The target is a mannosyltransferase from the Terrabacteria group, possibly just one domain of it.

Target sequence: MALRLNGVTKRFRTPSGGTYTAVEDIDLDVAAGTFVSIVGPSGSGKSTILNMTAGLTEPSAGTVEVFGEPLRGLNRRATYMFQQDALLPWKTVLENAMLGLIFRGVDRREARERALYWLEKVGLKPFADRYPYQLSGGMRKRVAVAQSWIVDPDILHMDEPFSALDVQTRQMMENELLELWASSRKTVLFVTHDLEEAIALSDEVVVLSAGPGSRIVGRFKVDIPRPRNLIDIRAEPAFGELYRSIWAILREEVLKSYERHKSLARA

Starting binder: MSKKHQKVEKIFLKALMEAPKEFSKIEKKYQKASKGGGDEEKKKLKEEYMELVKKFEKEFAKLEELLEAVDKEDKKKR

A model of the two together, with the target as the first chain:
Amino acid sequence: MALRLNGVTKRFRTPSGGTYTAVEDIDLDVAAGTFVSIVGPSGSGKSTILNMTAGLTEPSAGTVEVFGEPLRGLNRRATYMFQQDALLPWKTVLENAMLGLIFRGVDRREARERALYWLEKVGLKPFADRYPYQLSGGMRKRVAVAQSWIVDPDILHMDEPFSALDVQTRQMMENELLELWASSRKTVLFVTHDLEEAIALSDEVVVLSAGPGSRIVGRFKVDIPRPRNLIDIRAEPAFGELYRSIWAILREEVLKSYERHKSLARA
Amino acid sequence: MSKKHQKVEKIFLKALMEAPKEFSKIEKKYQKASKGGGDEEKKKLKEEYMELVKKFEKEFAKLEELLEAVDKEDKKKR
């Protein structure tokens, strides 16, 4: 198993001094080379799971294992593609693509060569000396993809990476992600609000309950042959069946979240 | 790789997660002000953005210097 969460709970202290439980009693296995998506209502602790498997925060209870070893500190076998592009505005596209390698101690000359290779692979080599503000949203996402893959991780964490893009650009980026993934078969843990995206990309979709104290309430294997294309996959009968099955559970959790929120607002 | 290096890498990754969120918040406010024609608001937001850039640029520069120092120490031990 590339990732294993054993009875994981995460609590945070609130500004008022109380405790907020983001996730509770999470048991989750992610097999090496699989693409797993996590879906759930807003506030259901999806990103908290990613932050724990990345080693950015520690569980309050339970354990996280990476390739059979207890995770201590940063998960150095992984990279993280954040919801907000991790591009520094005072650095060029090339310098941004190099960041992960530089901070892992790779020689700057080697890091530059690898960054130019990956920028070419995502179609941005002519823009290497440009700055992030000179790029479209889709172009910035391509830099973020290069930034993540350049490290050659065993595990990729992706936190709603395409949510801010228009529909057509998002579909292009999703297809490109599938093409990159197919060539390397890296382990992926992917958080999204978009159920169609989750089904289209993944080998498995994991559903979290409404927060606080979110738990796993469903796990669905996506038995749709690869390779896949975002345009063609929606025509697959199995896609529609999975969507309806997962949505039935997810919809119920959204309703629970709405009812809880409504109750707190009246108090 | 040394424990010191890993600590610097973790701080860097956390900063890389948080800094763009702060830039994005100001950018969104600026886009709203542009639609409303608020010139005074836009000027204040530009100043806020530049101050944030300076803050994080200094933080990342310190992390880069610290990393270089740690890497030199690690190489001397070889």

All structures and binding outcomes here come from computational prediction, and none has been measured.

## Mutant 1: L67I

L67I is predicted to improve binding. In the binder's second helix, L67 lies against the target's F103, and isoleucine keeps that hydrophobic contact with its branch closer to the backbone. Elsewhere, the binder's H5 now touches target R104, and its E64 forms a salt bridge with target R108. The gain may therefore come from a small adjustment in how the helices sit. L67I is carried forward as the running best.

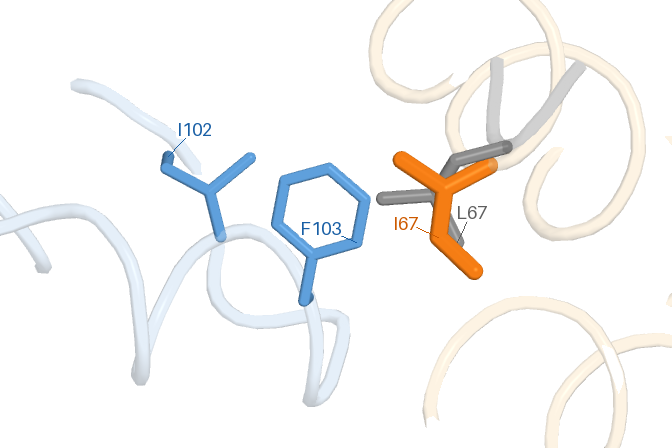
L67I beside target I102 and F103, with the old side chain in gray, the new one in orange and target residues in blue. Dashes in these pictures mark polar contacts in a single prediction; the description keeps to bonds found in a majority of the models.

## Mutant 2: E57L

E57L ranks far lower than the running best. E57, in the second helix, rests against the target's W90. Leucine might seem a natural partner for tryptophan, but the mutant cannot be placed on the target with any confidence, so there are no new contacts to explain the drop. The glutamate may suit a partly exposed site, with its methylenes against the ring and its charge in water. E57 stays.

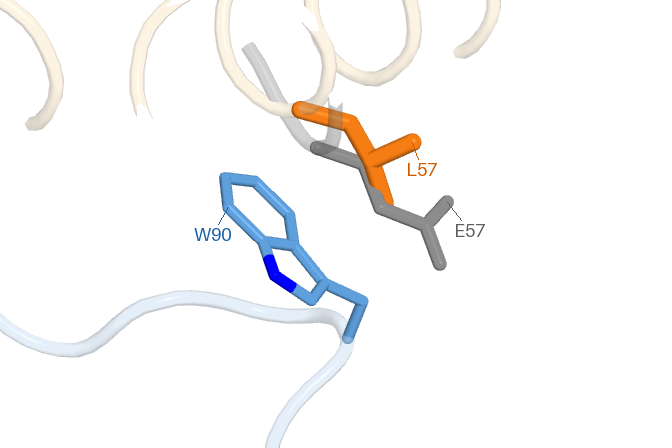
E57L and target W90.

## Mutant 3: E68D

E68D is predicted to be neutral. The binder's E68, in the second helix, makes a salt bridge with target R108, and aspartate preserves it despite being one methylene shorter. Binder V8 also picks up a contact with target F103, to no evident benefit. Either acid seems able to reach the flexible arginine, and the running best keeps E68.

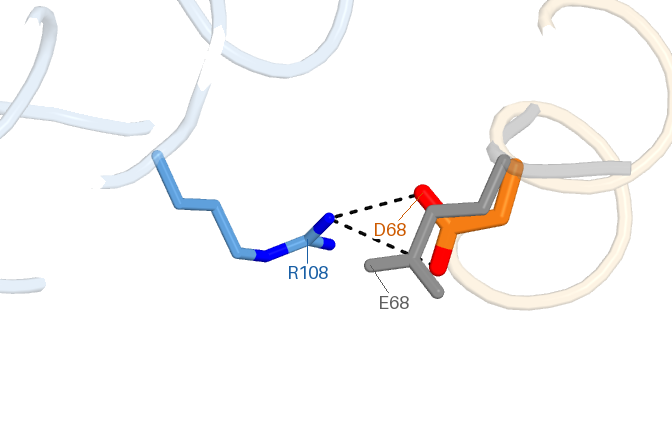
E68D and target R108.

## Mutant 4: E9L

E9L is predicted to strengthen binding. In the binder's first helix, E9 touches target L74 and forms salt bridges with R76 and R104. Leucine gives up those charge pairs, keeps L74, and makes nonpolar contact with F103 and R104. The neighboring binder residue V8 also reaches F103.

The likely lesson is that this spot is more hydrophobic than the target's arginines suggest. A carboxylate is costly to strip of water, whereas leucine can bury itself among a leucine, an aromatic ring and the aliphatic stem of an arginine. E9L joins L67I in the running best.

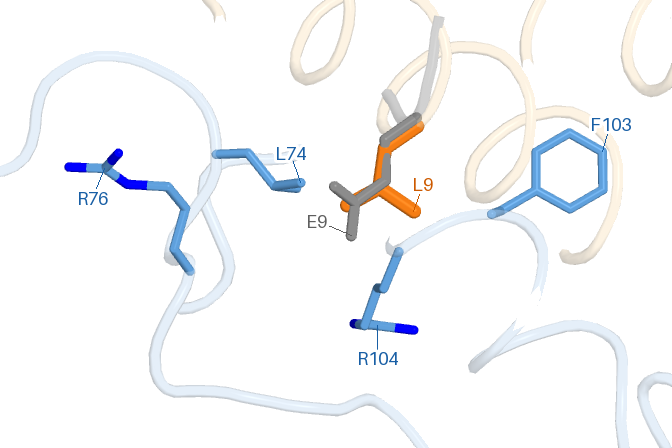
E9L among target L74, R76, F103 and R104.

## Mutant 5: M17R/P20A/I67N

Together, M17R/P20A/I67N are predicted to stabilize the complex. In the first helix, M17 contacts target F82, and arginine retains that contact while adding a hydrogen bond to target N51. P20 lies against target D85 and A86, whereas alanine sits against Q84. Replacing a proline within a helix also restores a backbone NH, which generally favors helical geometry. In the second helix, N67 stays on target F103 as isoleucine did and adds a hydrogen bond to the backbone of I102.

Each change is chemically plausible, but none is tested alone, so the credit belongs to the set. The running best now carries E9L/M17R/P20A/L67N relative to the start.

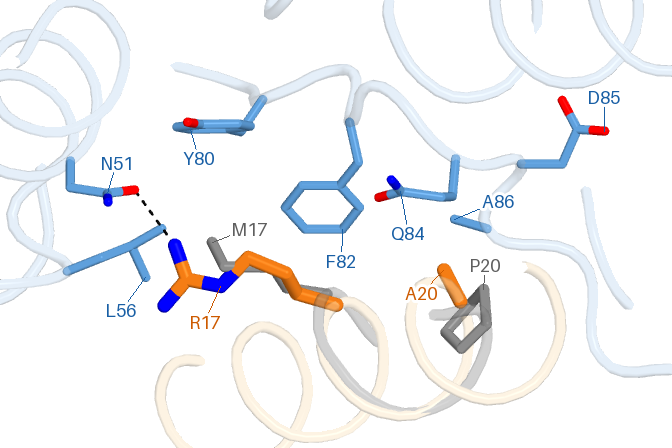
M17R and P20A with target N51, L56, Y80, F82, Q84, D85 and A86.

## Mutant 6: F12R

F12R is predicted to impair binding. F12, in the first helix, nestles against target L99 and F103. Arginine still reaches both, but the hydrogen bond from binder K14 to the backbone of target L56 disappears. A flexible, charged side chain is probably a poor substitute for an aromatic ring on this greasy patch, even when it touches the same residues. The running best retains F12.

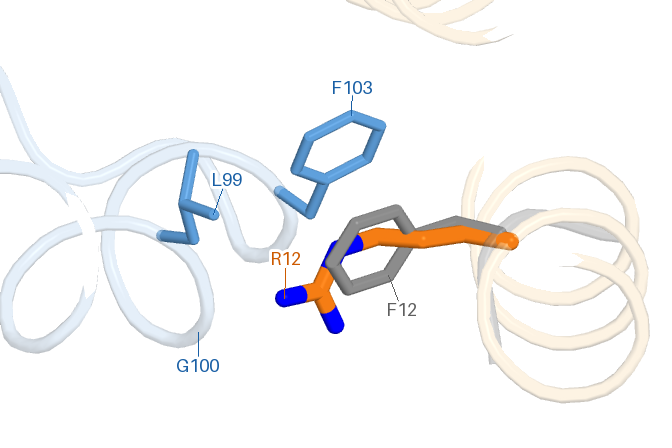
F12R near target L99, G100 and F103.

## Mutant 7: L13R/K21L/F56M

The combination L13R/K21L/F56M is predicted to weaken binding. In the first helix, L13 contacts target L74. Arginine keeps that contact and hydrogen bonds to the backbone of A78, but it also brings a positive charge close to target R104. Farther along, L21 settles against target Q84, which K21 only grazes. In the second helix, M56 takes over the contact of F56 with target W90.

Binder H5 gains a contact with target G105, but K10 loses both its backbone hydrogen bond to G55 and its contact with L56, and K14 loses its hydrogen bond to L56. Repulsion at position 13 could be unsettling the first helix, although losing the ring at 56 or changing 21 may also matter. None of these mutations is kept.

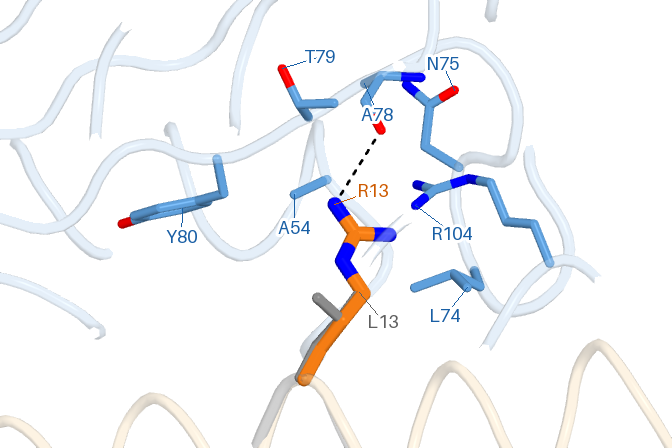
L13R with target A54, L74, N75, A78, T79, Y80 and R104.

## Mutant 8: F12Y

With F12Y, predicted binding is essentially unchanged. Tyrosine lies against target L99 and F103 just as phenylalanine does. Taken with F12R, this suggests that the site favors an uncharged aromatic ring and can accommodate a hydroxyl without rewarding it. F12 remains in place.

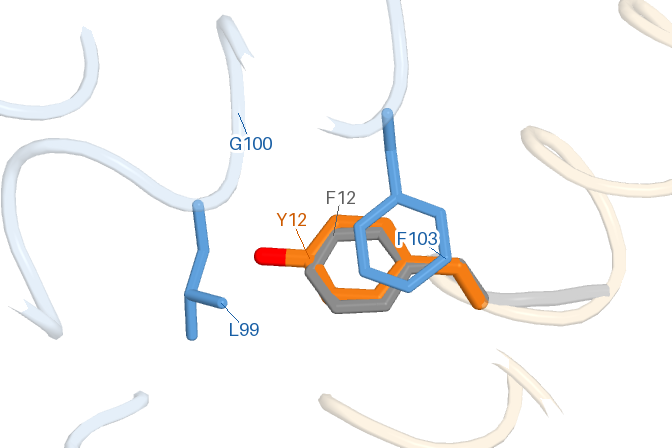
F12Y near target L99, G100 and F103.

## Mutant 9: L13T

L13T ranks level with the running best. The smaller threonine trades leucine's contact with target L74 for one with L56, so a large hydrophobic side chain does not appear essential here. That fits the idea that charge or bulk makes arginine troublesome at 13, though it does not prove it. L13 is retained.

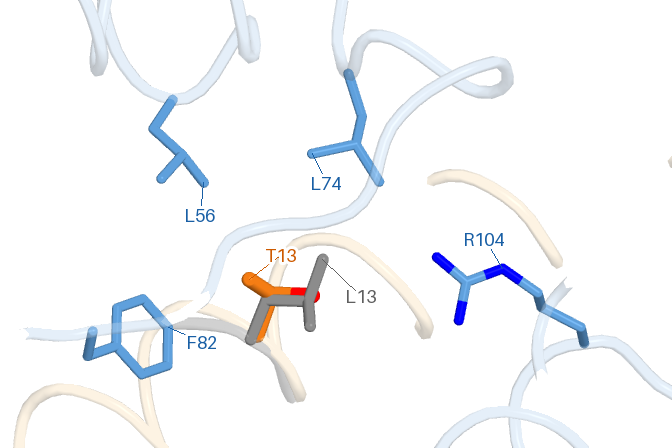
L13T among target L56, L74, F82 and R104.

## Mutant 10: K21E/E64L/D71L

K21E/E64L/D71L is predicted to be neutral overall. Like lysine, E21 only brushes target Q84. In the second helix, L64 keeps the contact with target F103 but cannot make the salt bridge that E64 forms with K91. D71 is just within reach of target I102 and G105, and leucine there makes firmer contact with G105.

Binder H5 gains a contact with target R104, and binder S24 gains a hydrogen bond to Q84. The binder's N67 shifts its backbone hydrogen bond from I102 to F103, while V8 and L9 lose touch with F103. These gains and losses may cancel, and the running best is unchanged.

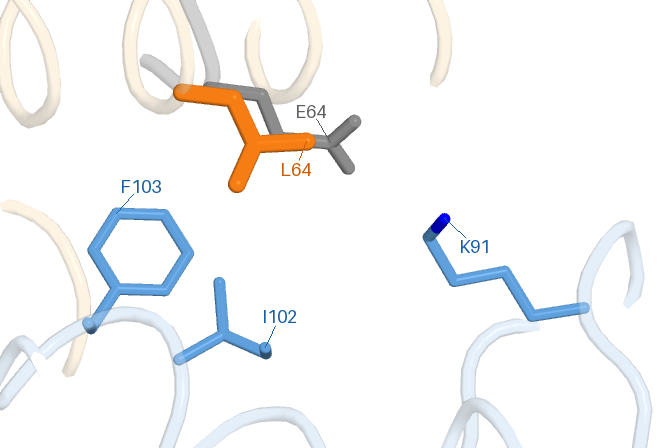
E64L with target K91, I102 and F103.

## Mutant 11: K21E/E64L/K75A

K21E/E64L/K75A ranks neither higher nor lower to any meaningful degree. E21 again skims target Q84, and L64 again stays on F103 without the salt bridge to K91. Position 75, late in the second helix, has no consistent target contact as lysine or alanine. A salt bridge appears between binder E68 and target R108, but whether it compensates for anything is unclear. The set is not carried forward.

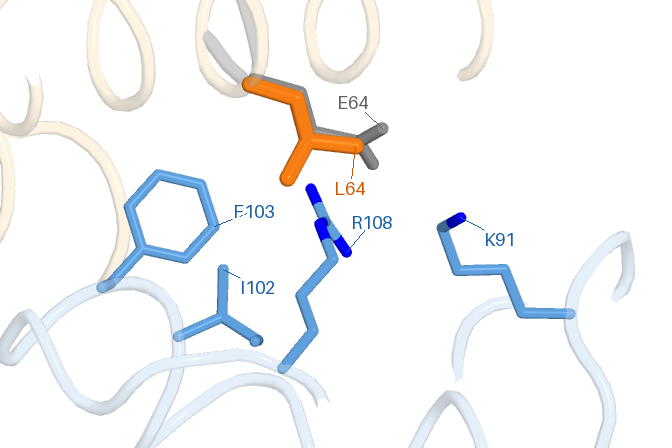
E64L with target K91, I102, F103 and R108.

## Mutant 12: E64L

On its own, E64L is predicted to be neutral. Leucine holds the contact with target F103 and drops the salt bridge to K91, this time with no other mutation to mask a cost. Either that charge pair contributes little, as is common for exposed salt bridges, or leucine's hydrophobic contact makes up for it. The running best keeps E64.

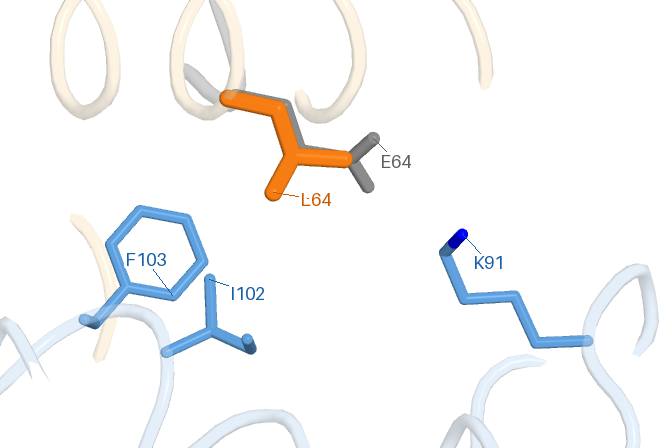
E64L alone, beside target K91, I102 and F103.

## Mutant 13: K21E

K21E alone makes no appreciable difference to predicted binding. Both side chains only graze target Q84. Tolerance of a full charge reversal suggests that position 21 mostly faces solvent at the rim of the interface. K21 stays.

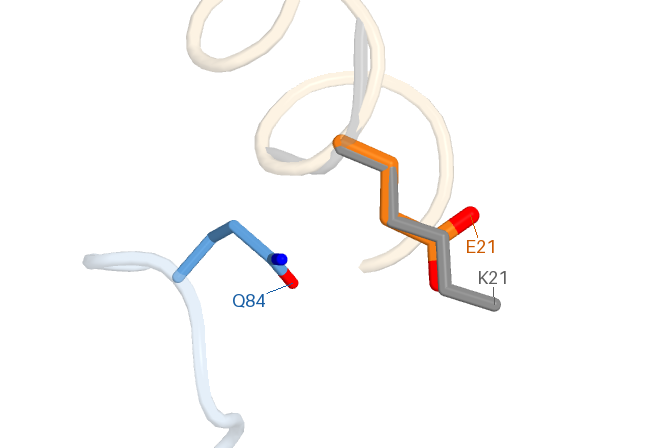
K21E and target Q84.

## Mutant 14: K29R

K29R ranks alongside the running best. Neither lysine nor arginine at this first-helix position makes lasting contact with the target, and the swap conserves the charge, so there is little for the interface to respond to. It is not adopted.

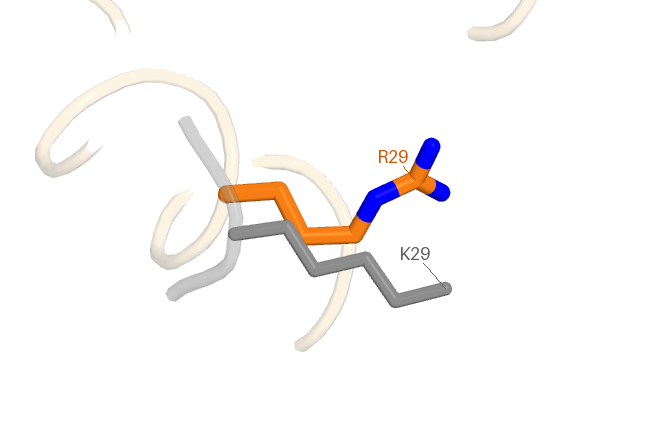
K29R, with no target residue close enough to be drawn.

## Mutant 15: G36A

G36A is predicted neither to stabilize nor to destabilize the complex. Position 36, at the end of the first helix, has no persistent target contact before or after the change. Alanine usually favors a helix more than glycine does, but any such effect on the binder does not show in the ranking. G36 is kept.

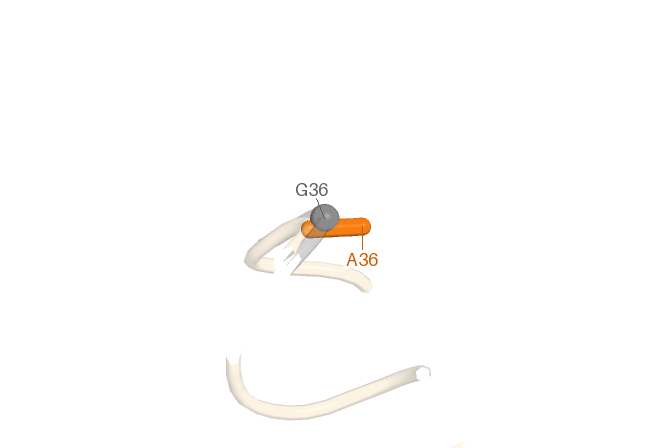
G36A, with no target residue near enough to be shown.

## Mutant 16: Q6L

The predicted effect of Q6L is neutral. Q6, early in the first helix, leans on target R76, and leucine does the same. Unlike the leucine at position 9, it finds no additional partners, which may be why extra hydrophobicity brings nothing here. Q6 stays.

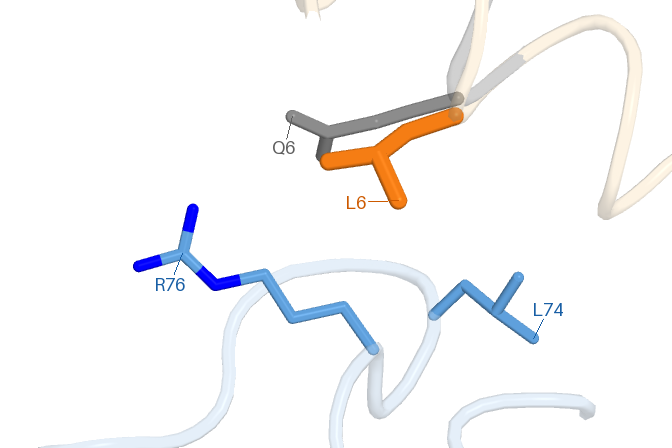
Q6L beside target L74 and R76.

## The best design and what the target favors

The overall best is mutant 5, carrying E9L/M17R/P20A/L67N, and it ranks far higher than the starting binder, with a confidently predicted interface.

Final binder: MSKKHQKVLKIFLKALREAAKEFSKIEKKYQKASKGGGDEEKKKLKEEYMELVKKFEKEFAKLEELNEAVDKEDKKKR

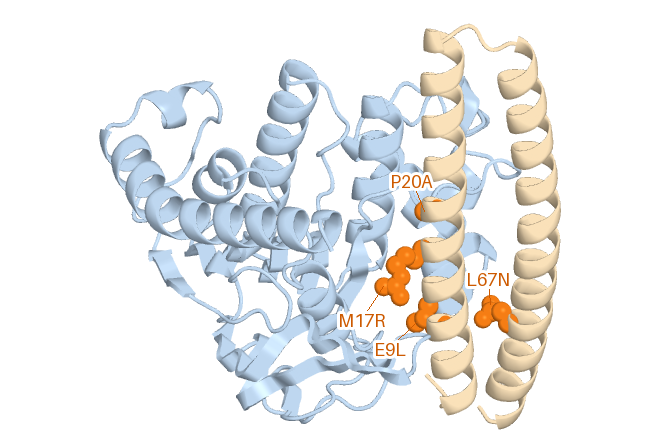
The whole final complex, with the target in pale blue, the binder in pale orange and side chains that differ from the start as orange spheres.

The predictions favor a hydrophobic center around target L74, L99 and F103. That means a nonpolar residue such as leucine at binder position 9 and an aromatic ring, F or Y, at 12, supported by V8 and L63. Position 13 accepts leucine or threonine. A second patch, around target L88, P89 and W90, is covered by binder L16, F23, F56, E57 and F60, although of these only E57 is tested alone.

Polar contacts border these patches. Binder K10 and K14 hydrogen bond to the target backbone at G55 and L56, and both mutants that rank lower while retaining a pose lose the K14 bond. R17, A20 and N67 are favored as a set, with R17 reaching target N51 and N67 the backbone of I102. Binder E27 pairs with target R140 but is untested. The substitutions tried at 6, 21, 29, 36, 64 and 68 are tolerated without predicted gain.

The predictions argue most strongly against leucine in place of E57, plainly against arginine at 12, and against L13R/K21L/F56M as a group, with the positive charge near target R104 a suspect. They also give little reason to protect every salt bridge: the one from position 64 is dispensable, and position 9 ranks higher with hydrophobic contacts in place of its charge pairs.